The target was an ATPase from Parapedobacter pyrenivorans.

Target sequence: MNKEIKYSISKLVNAPKSIVWSVILSPDTYKEIWAAEFSGSWEKGRAFSFSGEWDGVPYQDKCSVIDRHDEKLLVYTYWSSFWNVPQREAESCIIKYEINELDEHSSELTITQTGFRDDTHYAETVTLWEDTIDFMKRVADKLYLESDS

Starting minibinder: SFEGMSDAERQAVLRELRFQVQRAKRLARMYYYLYGRGDEEAKREYEATMAFLDFLQAQISAL

Predicted structure:
């Protein structure tokens, strides 16, 4: 797999950037879609992790926040214990969330990932992000409807 | 039918089926949650996903 390959997906969200941002940073988001427990910090320069089980095998994914601009940008590194490669020897994936507020009631969420290990990792990750961005949109849309009433 | 399939081909099919099972379980969990939060479309999606999960598990059992 060419590690320079980039994946990007965008979704129109019927909510302002503040609500989209709250969904991205909520530990409940990852608990509900990935069955993953968030631990650590979303602050720039800080570490966090996602922990869970996949097919009965526990895992921990380790991340470091590279950049953060509230309601606009979150960039972090990603390494999975499933790769069975010491973290120092593996190139991390880079994941980026971008929010572009289109108007007072809508935003565009873009998710970008690089650093794919192979074609299978790419294909499975594309599927994961398609499901994840759809979930984030639907949760944010509902949160905004509830808050705007 | 998987007759005439090499061991490598069989393992590739199993890997894909197991991936799809894990995805279907994730989607079922997601749609159940969304429906409980008032997303009415998610009810039909949940039911379709559970039927698909049953199909996938039957395919794995046939290998």
């Amino acid at each position: 797999m060419n590690k320079e390959i980039k994946y990007s997906i965008s979704k129109l969200v019927n909510a302002p950037k503040s609500i989209v941002w709250s969904v991205i940073l909520s530990p409940d988001t990852y608990k509900e879609i990935w069955a993953a427990e968030f631990s650590g910090s979303w602050e720039k320069g800080r570490a966090f992790s996602f922990s869970g089980e996949w097919d009965g095998v526990p895992y921990q994914d380790k991340c470091s926040v590279i950049d953060r601009h509230d309601e606009k940008l979150l960039v972090y590194t990603y390494w999975s214990s499933f790769w069975n490669v010491p973290q120092r020897e593996a190139e991390s994936c880079i994941i980026k969330y971008e929010i572009n507020e289109l108007d007072e009631h809508s935003s565009e969420l873009t998710i970008t990932q690089t650093g794919f290990r192979d074609d299978t990792h790419y294909a499975e990750t594309v599927t994961l992000w398609e499901d994840t961005i759809d979930f984030m949109k639907r949760v944010a849309d509902k949160l905004y409807l509830e808050s705007d009433s | 039918s998987f007759e005439g399939m090499s061991d490598a081909e069989r393992q590739a099919v199993l890997r894909e089926l197991r991936f799809q099972v894990q995805r279907a379980k994730r989607l079922a969990r997601m749609y159940y949650y969304l429906y409980g939060r008032g997303d009415e479309e998610a009810k039909r999606e949940y039911e379709a996903t559970m039927a698909f999960l049953d199909f996938l598990q039957a395919q794995i059992s046939a290998l």

All structures and effects described here are a model's predictions, unverified by experiment.

## Candidate 1: Asp39

Swapping the binder's aspartate 39 to lysine was predicted to cost much of its affinity. This loop aspartate had formed a salt bridge with target Arg138, and the variant could not be placed reliably. A positive charge facing that arginine probably turned attraction into repulsion.

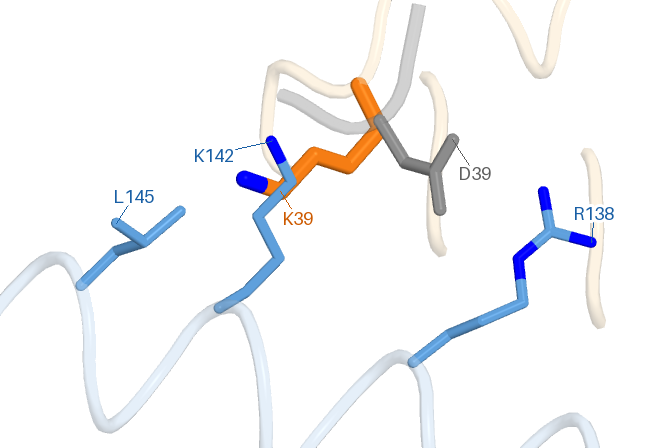
Aspartate 39 (gray) to lysine (orange), overlaid on the earlier pose, with target Arg138, Lys142 and Leu145 in blue. Dashes in these pictures mark polar contacts in a single prediction; the discussion ignores those that don't recur across predictions.

## Candidate 2: Glu16

The short version for glutamate 16 to lysine: likely little change in binding. Neither residue held a steady target contact. Elsewhere, binder Arg29 gained a salt bridge to target Glu32, while binder Arg26 lost its bridge to target Asp131. The starting design remained the current lead.

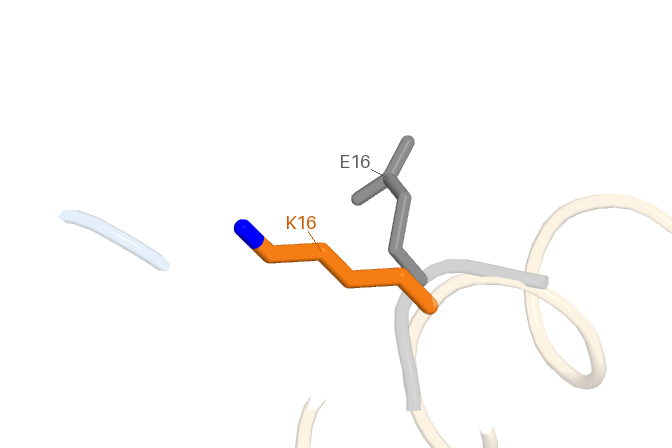
Glutamate 16 to lysine, with no target residue close enough to draw.

## Candidate 3: Arg29, Asp39, Glu45

Against the current lead, arginine 29 to phenylalanine, aspartate 39 to tryptophan and glutamate 45 to isoleucine together likely lost heavily on binding. Arg29 had hydrogen-bonded to the target backbone at Lys31 and Glu32, and both acids had paired with target Arg138. The hydrophobic replacements were poorly suited to these polar roles, and no dependable complex emerged.

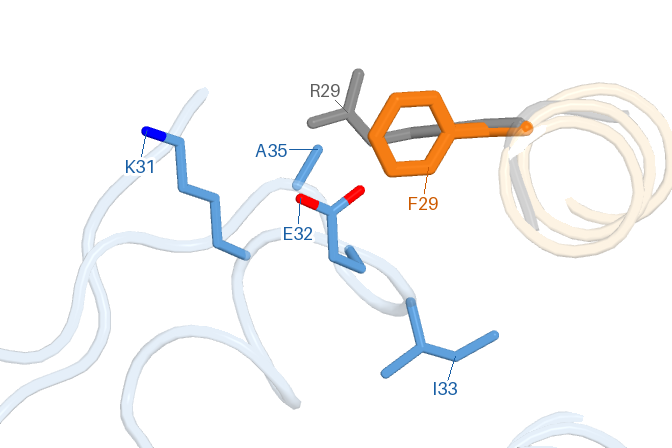
Arginine 29 to phenylalanine, overlaid on the earlier pose near target Lys31 and Glu32.

## Candidate 4: Phe55

The phenylalanine 55 to tryptophan variant was expected to keep about the same affinity. Neither ring engaged the target steadily from this site on the second helix, and the swap was not kept.

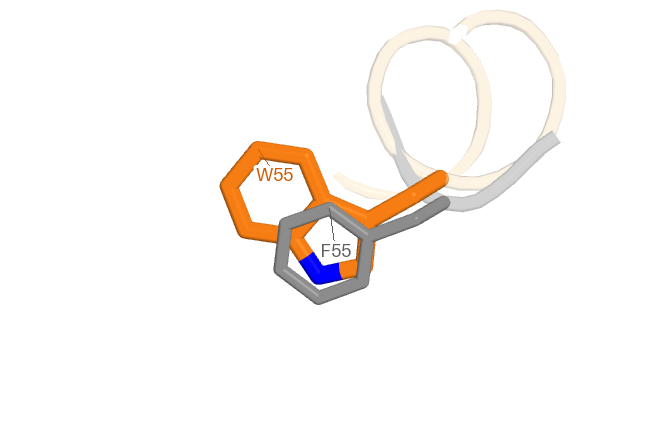
Phenylalanine 55 to tryptophan, with no target residue nearby.

## Candidate 5: Arg15, Arg26, Ala42

In short, arginine 15 to phenylalanine, arginine 26 to serine and alanine 42 to tyrosine likely made binding far worse. Arg26 had lain against target Ile33 and Leu128 and paired with Asp131, whereas binder Arg15 had no steady partner and Ala42 only grazed target Arg138. The variant's placement was uncertain, and no single swap could be blamed.

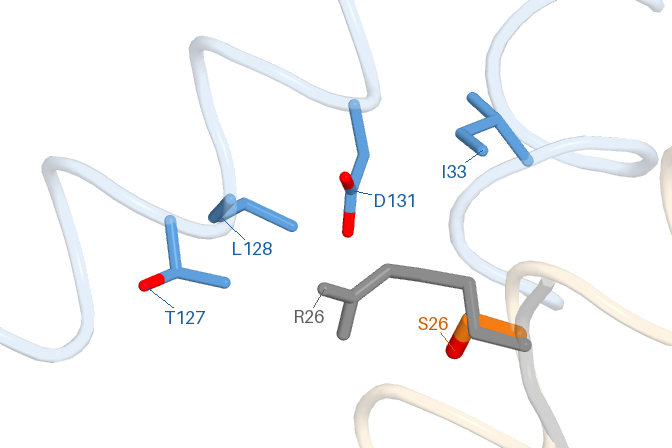
Arginine 26 to serine, overlaid on the earlier pose near target Ile33, Leu128 and Asp131.

## Candidate 6: Arg15, Phe19, Arg29

Against the current lead, arginine 15 to glutamine, phenylalanine 19 to histidine and arginine 29 to lysine likely lost by a wide margin. Phe19 had rested on target Glu124 and Thr127, but histidine only brushed Glu124. Lysine kept the hydrogen bond to the target backbone at Lys31 and lost the one at Glu32. Either loss could have mattered, while binder position 15 stayed unengaged.

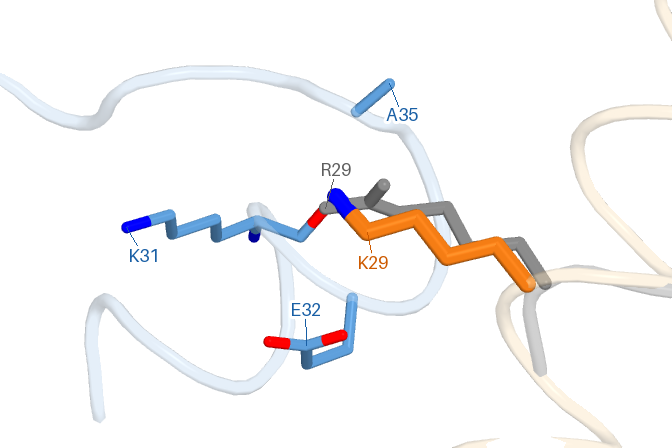
Arginine 29 to lysine, beside target Lys31, Glu32 and Ala35.

## Candidate 7: Arg15, Arg23, Met30

The variant combining arginine 15 to tryptophan, arginine 23 to lysine and methionine 30 to tyrosine was predicted to lose affinity sharply. It had no convincing bound arrangement. Arg23 had bridged to target Asp131, and flexible Met30 had fitted against target Ile33 and Phe135, where a rigid ring may have been awkward.

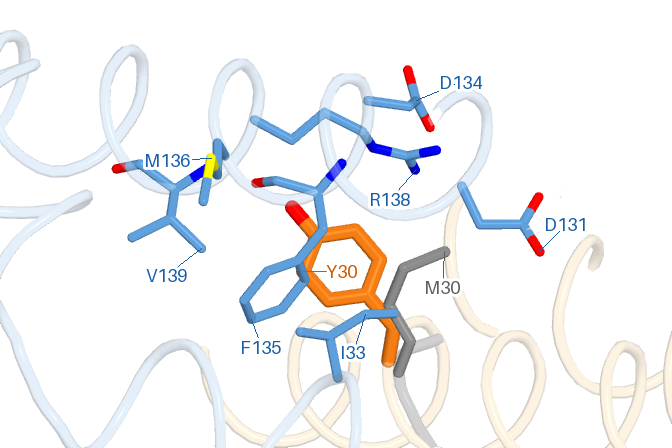
Methionine 30 to tyrosine, overlaid on the earlier pose near target Ile33 and Phe135.

## Candidate 8: Arg23

The short version for arginine 23 to methionine: likely far worse binding. This first-helix arginine had leaned on target Thr127 and formed a salt bridge with Asp131. Methionine offered a long side chain without the charge, and the model could not settle on a complex, suggesting that the bridge mattered.

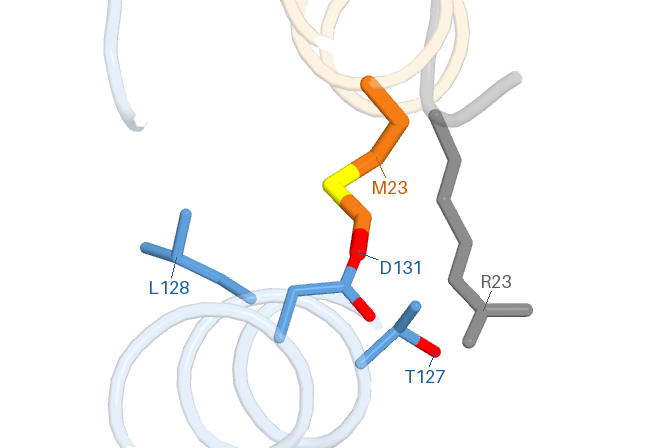
Arginine 23 to methionine, beside target Thr127, Leu128 and Asp131.

## Candidate 9: Phe19

Against the current lead, phenylalanine 19 to glutamate likely lost badly on binding. The ring had covered target Glu124 and Thr127, and no reliable fit was found without it. Glutamate presumably gave up that packing while bringing a negative charge toward Glu124.

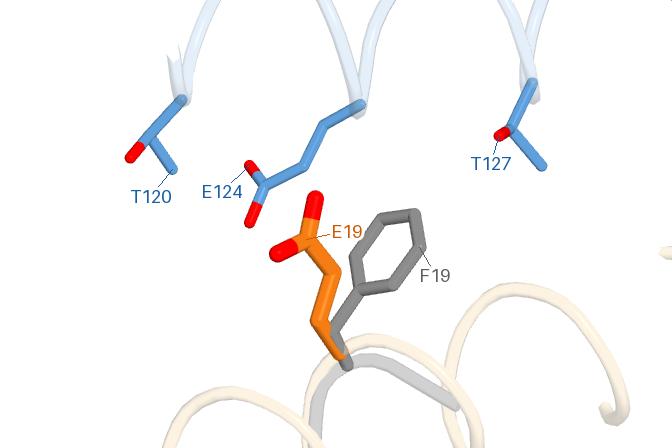
Phenylalanine 19 to glutamate, overlaid on the earlier pose near target Thr120, Glu124 and Thr127.

## Candidate 10: Arg26

The arginine 26 to asparagine variant was predicted to gain affinity and became the current lead. It traded arginine's packing and its bridge to target Asp131 for light contacts with target Glu32, Ile33, Trp34, Ala35 and Trp54. Binder Phe19 now reached target Trp54, and binder Arg18 met target Asp55. The shorter side chain may have let the first helix seat better, outweighing a new approach between the like charges of binder Glu16 and target Glu124.

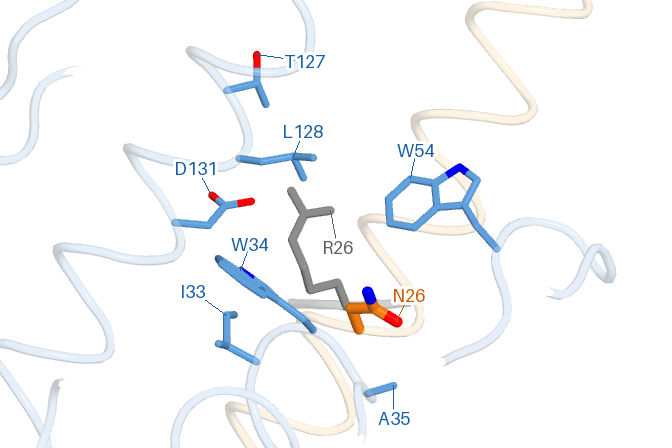
Arginine 26 to asparagine, among target Ile33, Trp34, Ala35, Trp54 and Asp131.

## Candidate 11: Arg15, Arg18, Arg23

In brief, arginine 15 to tyrosine, arginine 18 to histidine and arginine 23 to asparagine likely weakened binding greatly. In the current lead, Arg15 and Arg23 formed salt bridges with target Glu124 and Asp131, and Arg18 lay against target Asp55. Removing positive charge opposite these acids plausibly explained why no clear binding mode remained.

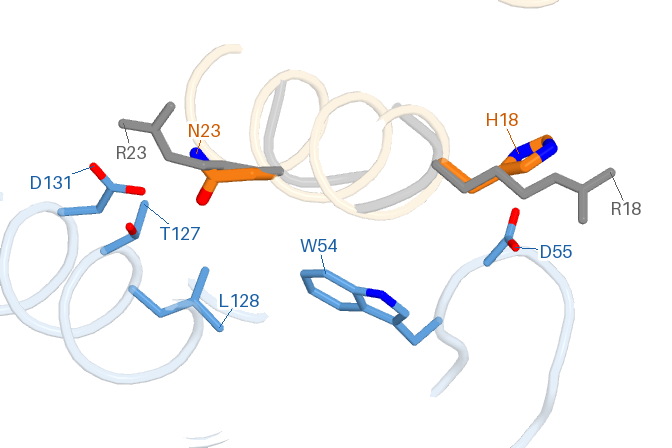
Arginine 23 to asparagine and arginine 18 to histidine, overlaid on the earlier pose near target Asp55 and Asp131.

## Candidate 12: Tyr33

Against the current lead, tyrosine 33 to valine likely fell far behind on binding. The tyrosine had spanned target Glu32 and Phe135, and the variant's position was left in doubt. Valine was probably too short to cover that surface, and it also suits helices less well.

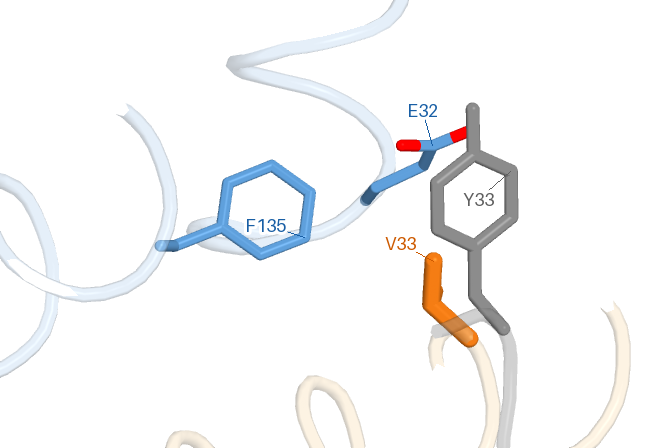
Tyrosine 33 to valine, beside target Glu32 and Phe135.

## Candidate 13: Phe19, Arg23, Asn26

The variant with phenylalanine 19 to leucine, arginine 23 to lysine and asparagine 26 to tyrosine was expected to lose much of its affinity. Phe19 had contacted target Trp54, Glu124, Thr127 and Leu128. Reduced packing there, a changed bridge to target Asp131 or crowding at binder position 26 might have contributed, but the complex was too uncertain to tell.

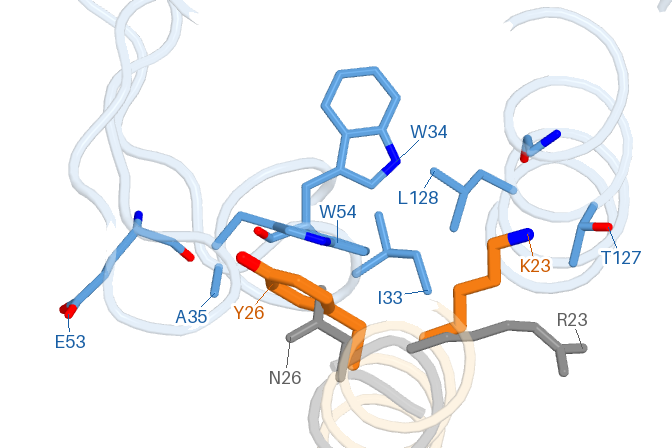
Asparagine 26 to tyrosine and arginine 23 to lysine, overlaid on the earlier pose near target Ile33, Trp54 and Leu128.

## Candidate 14: Asp39

The short version for aspartate 39 to glutamate: likely much worse binding. The swap preserved the charge that had paired with target Arg138, yet yielded no trustworthy placement. Charge alone thus seemed insufficient, and the loop may have depended on aspartate's shorter reach.

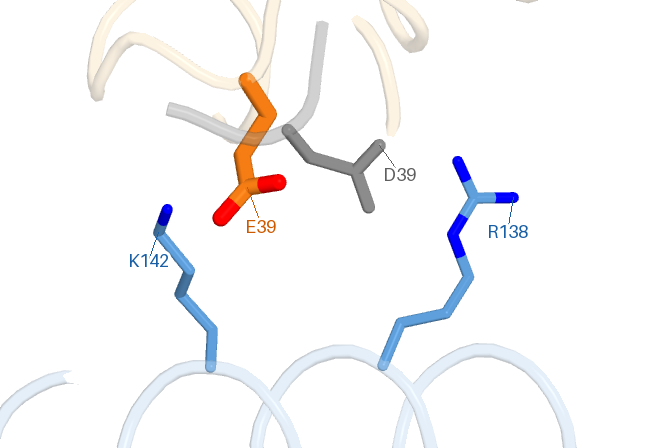
Aspartate 39 to glutamate, overlaid on the earlier pose near target Arg138 and Lys142.

## Candidate 15: Phe19, Leu27, Glu41

Against the current lead, phenylalanine 19 to valine, leucine 27 to glycine and glutamate 41 to valine likely lost heavily. The swaps removed Phe19's broad contact, Leu27's packing against target Asp131 and Glu41's faint touch on target Arg138. Glycine may also have loosened the helix, though the bound structure was unresolved.

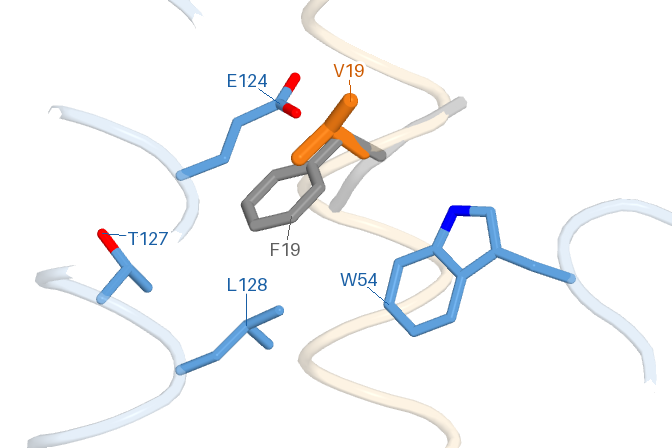
Phenylalanine 19 to valine, overlaid on the earlier pose near target Trp54, Glu124, Thr127 and Leu128.

## Candidate 16: Arg15, Tyr33, Ala42

The variant with arginine 15 to threonine, tyrosine 33 to glutamate and alanine 42 to serine was predicted to lose affinity steeply. It gave up the arginine paired with target Glu124 and replaced the ring beside target Glu32 with an acid. Either could have accounted for the lack of a credible fit.

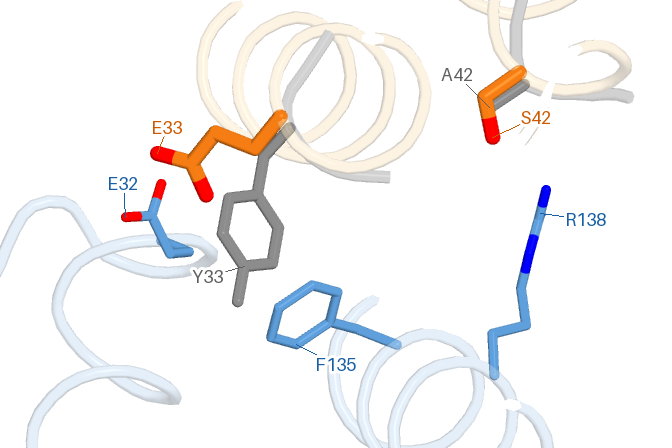
Tyrosine 33 to glutamate and alanine 42 to serine, overlaid on the earlier pose near target Glu32, Phe135 and Arg138.

## Candidate 17: Arg23, Leu27, Tyr31

In short, arginine 23 to lysine, leucine 27 to isoleucine and tyrosine 31 to phenylalanine likely made binding far worse. Arg23 and Leu27 had both met target Asp131, while Tyr31 skimmed target Arg138. Though conservative, the swaps left the binder without a secure placement. Lysine at binder position 23 had fared poorly each time, but was never tested alone.

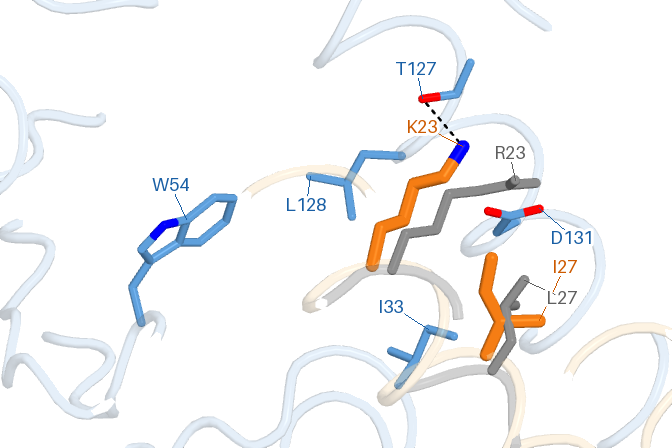
Arginine 23 to lysine and leucine 27 to isoleucine, beside target Thr127, Leu128 and Asp131.

## Candidate 18: Tyr32, Arg37, Phe52

Against the current lead, tyrosine 32 to threonine, arginine 37 to leucine and phenylalanine 52 to glutamate likely won on binding, and all were kept. Arg37 had hardly reached target Lys142 and Glu146, whereas leucine nestled against Val139 and Lys142. Binder Tyr33 and Leu34 also gained contact with target Val139, and binder Arg29 exchanged its salt bridge to target Glu32 for packing. Binder positions 32 and 52 had no steady contacts before or after, so the larger hydrophobic patch was a plausible cause, though no swap was isolated.

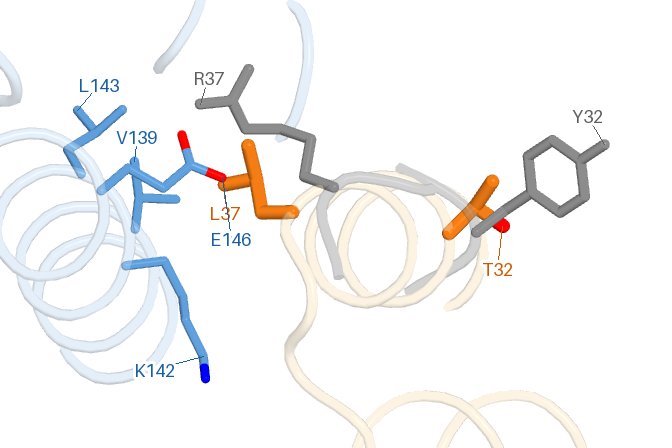
Arginine 37 to leucine and tyrosine 32 to threonine, with target Val139, Lys142, Leu143 and Glu146.

## What the predictions favored

Candidate 18, carrying Asn26, Thr32, Leu37 and Glu52, was the best overall. It was predicted to bind far better than the start, through a confidently modelled interface.

Final sequence: SFEGMSDAERQAVLRELRFQVQRAKNLARMYTYLYGLGDEEAKREYEATMAELDFLQAQISAL

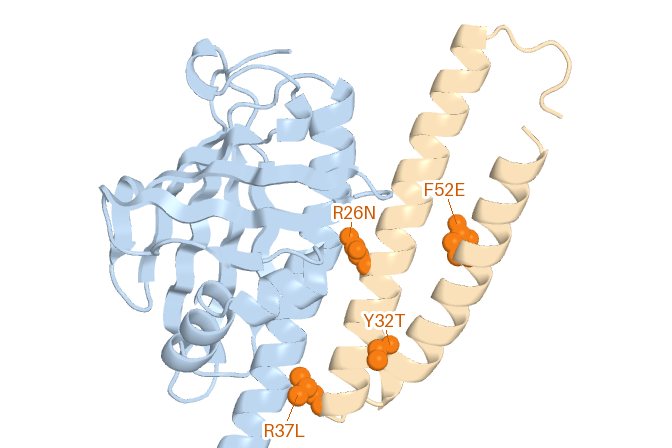
The final complex, with the target pale blue, the binder pale orange and the changed side chains as orange spheres.

The binder's first helix carried most of the interface. The predictions favored an aromatic ring at position 19 against target Trp54 and Leu128, arginine at 23 for target Asp131, a compact asparagine at 26, which ultimately hydrogen-bonded to the backbone of target Ile33, and arginine at 29 for the neighboring target backbone. Binder Met30, Tyr33, Leu34 and Leu37 supplied hydrophobic cover for target Phe135 and Val139, while binder Asp39 and Glu45 paired with target Arg138.

The predictions argued against neutralizing binder position 23, putting an acid at 19, shrinking the side chain at 33 or replacing Asp39, even with glutamate.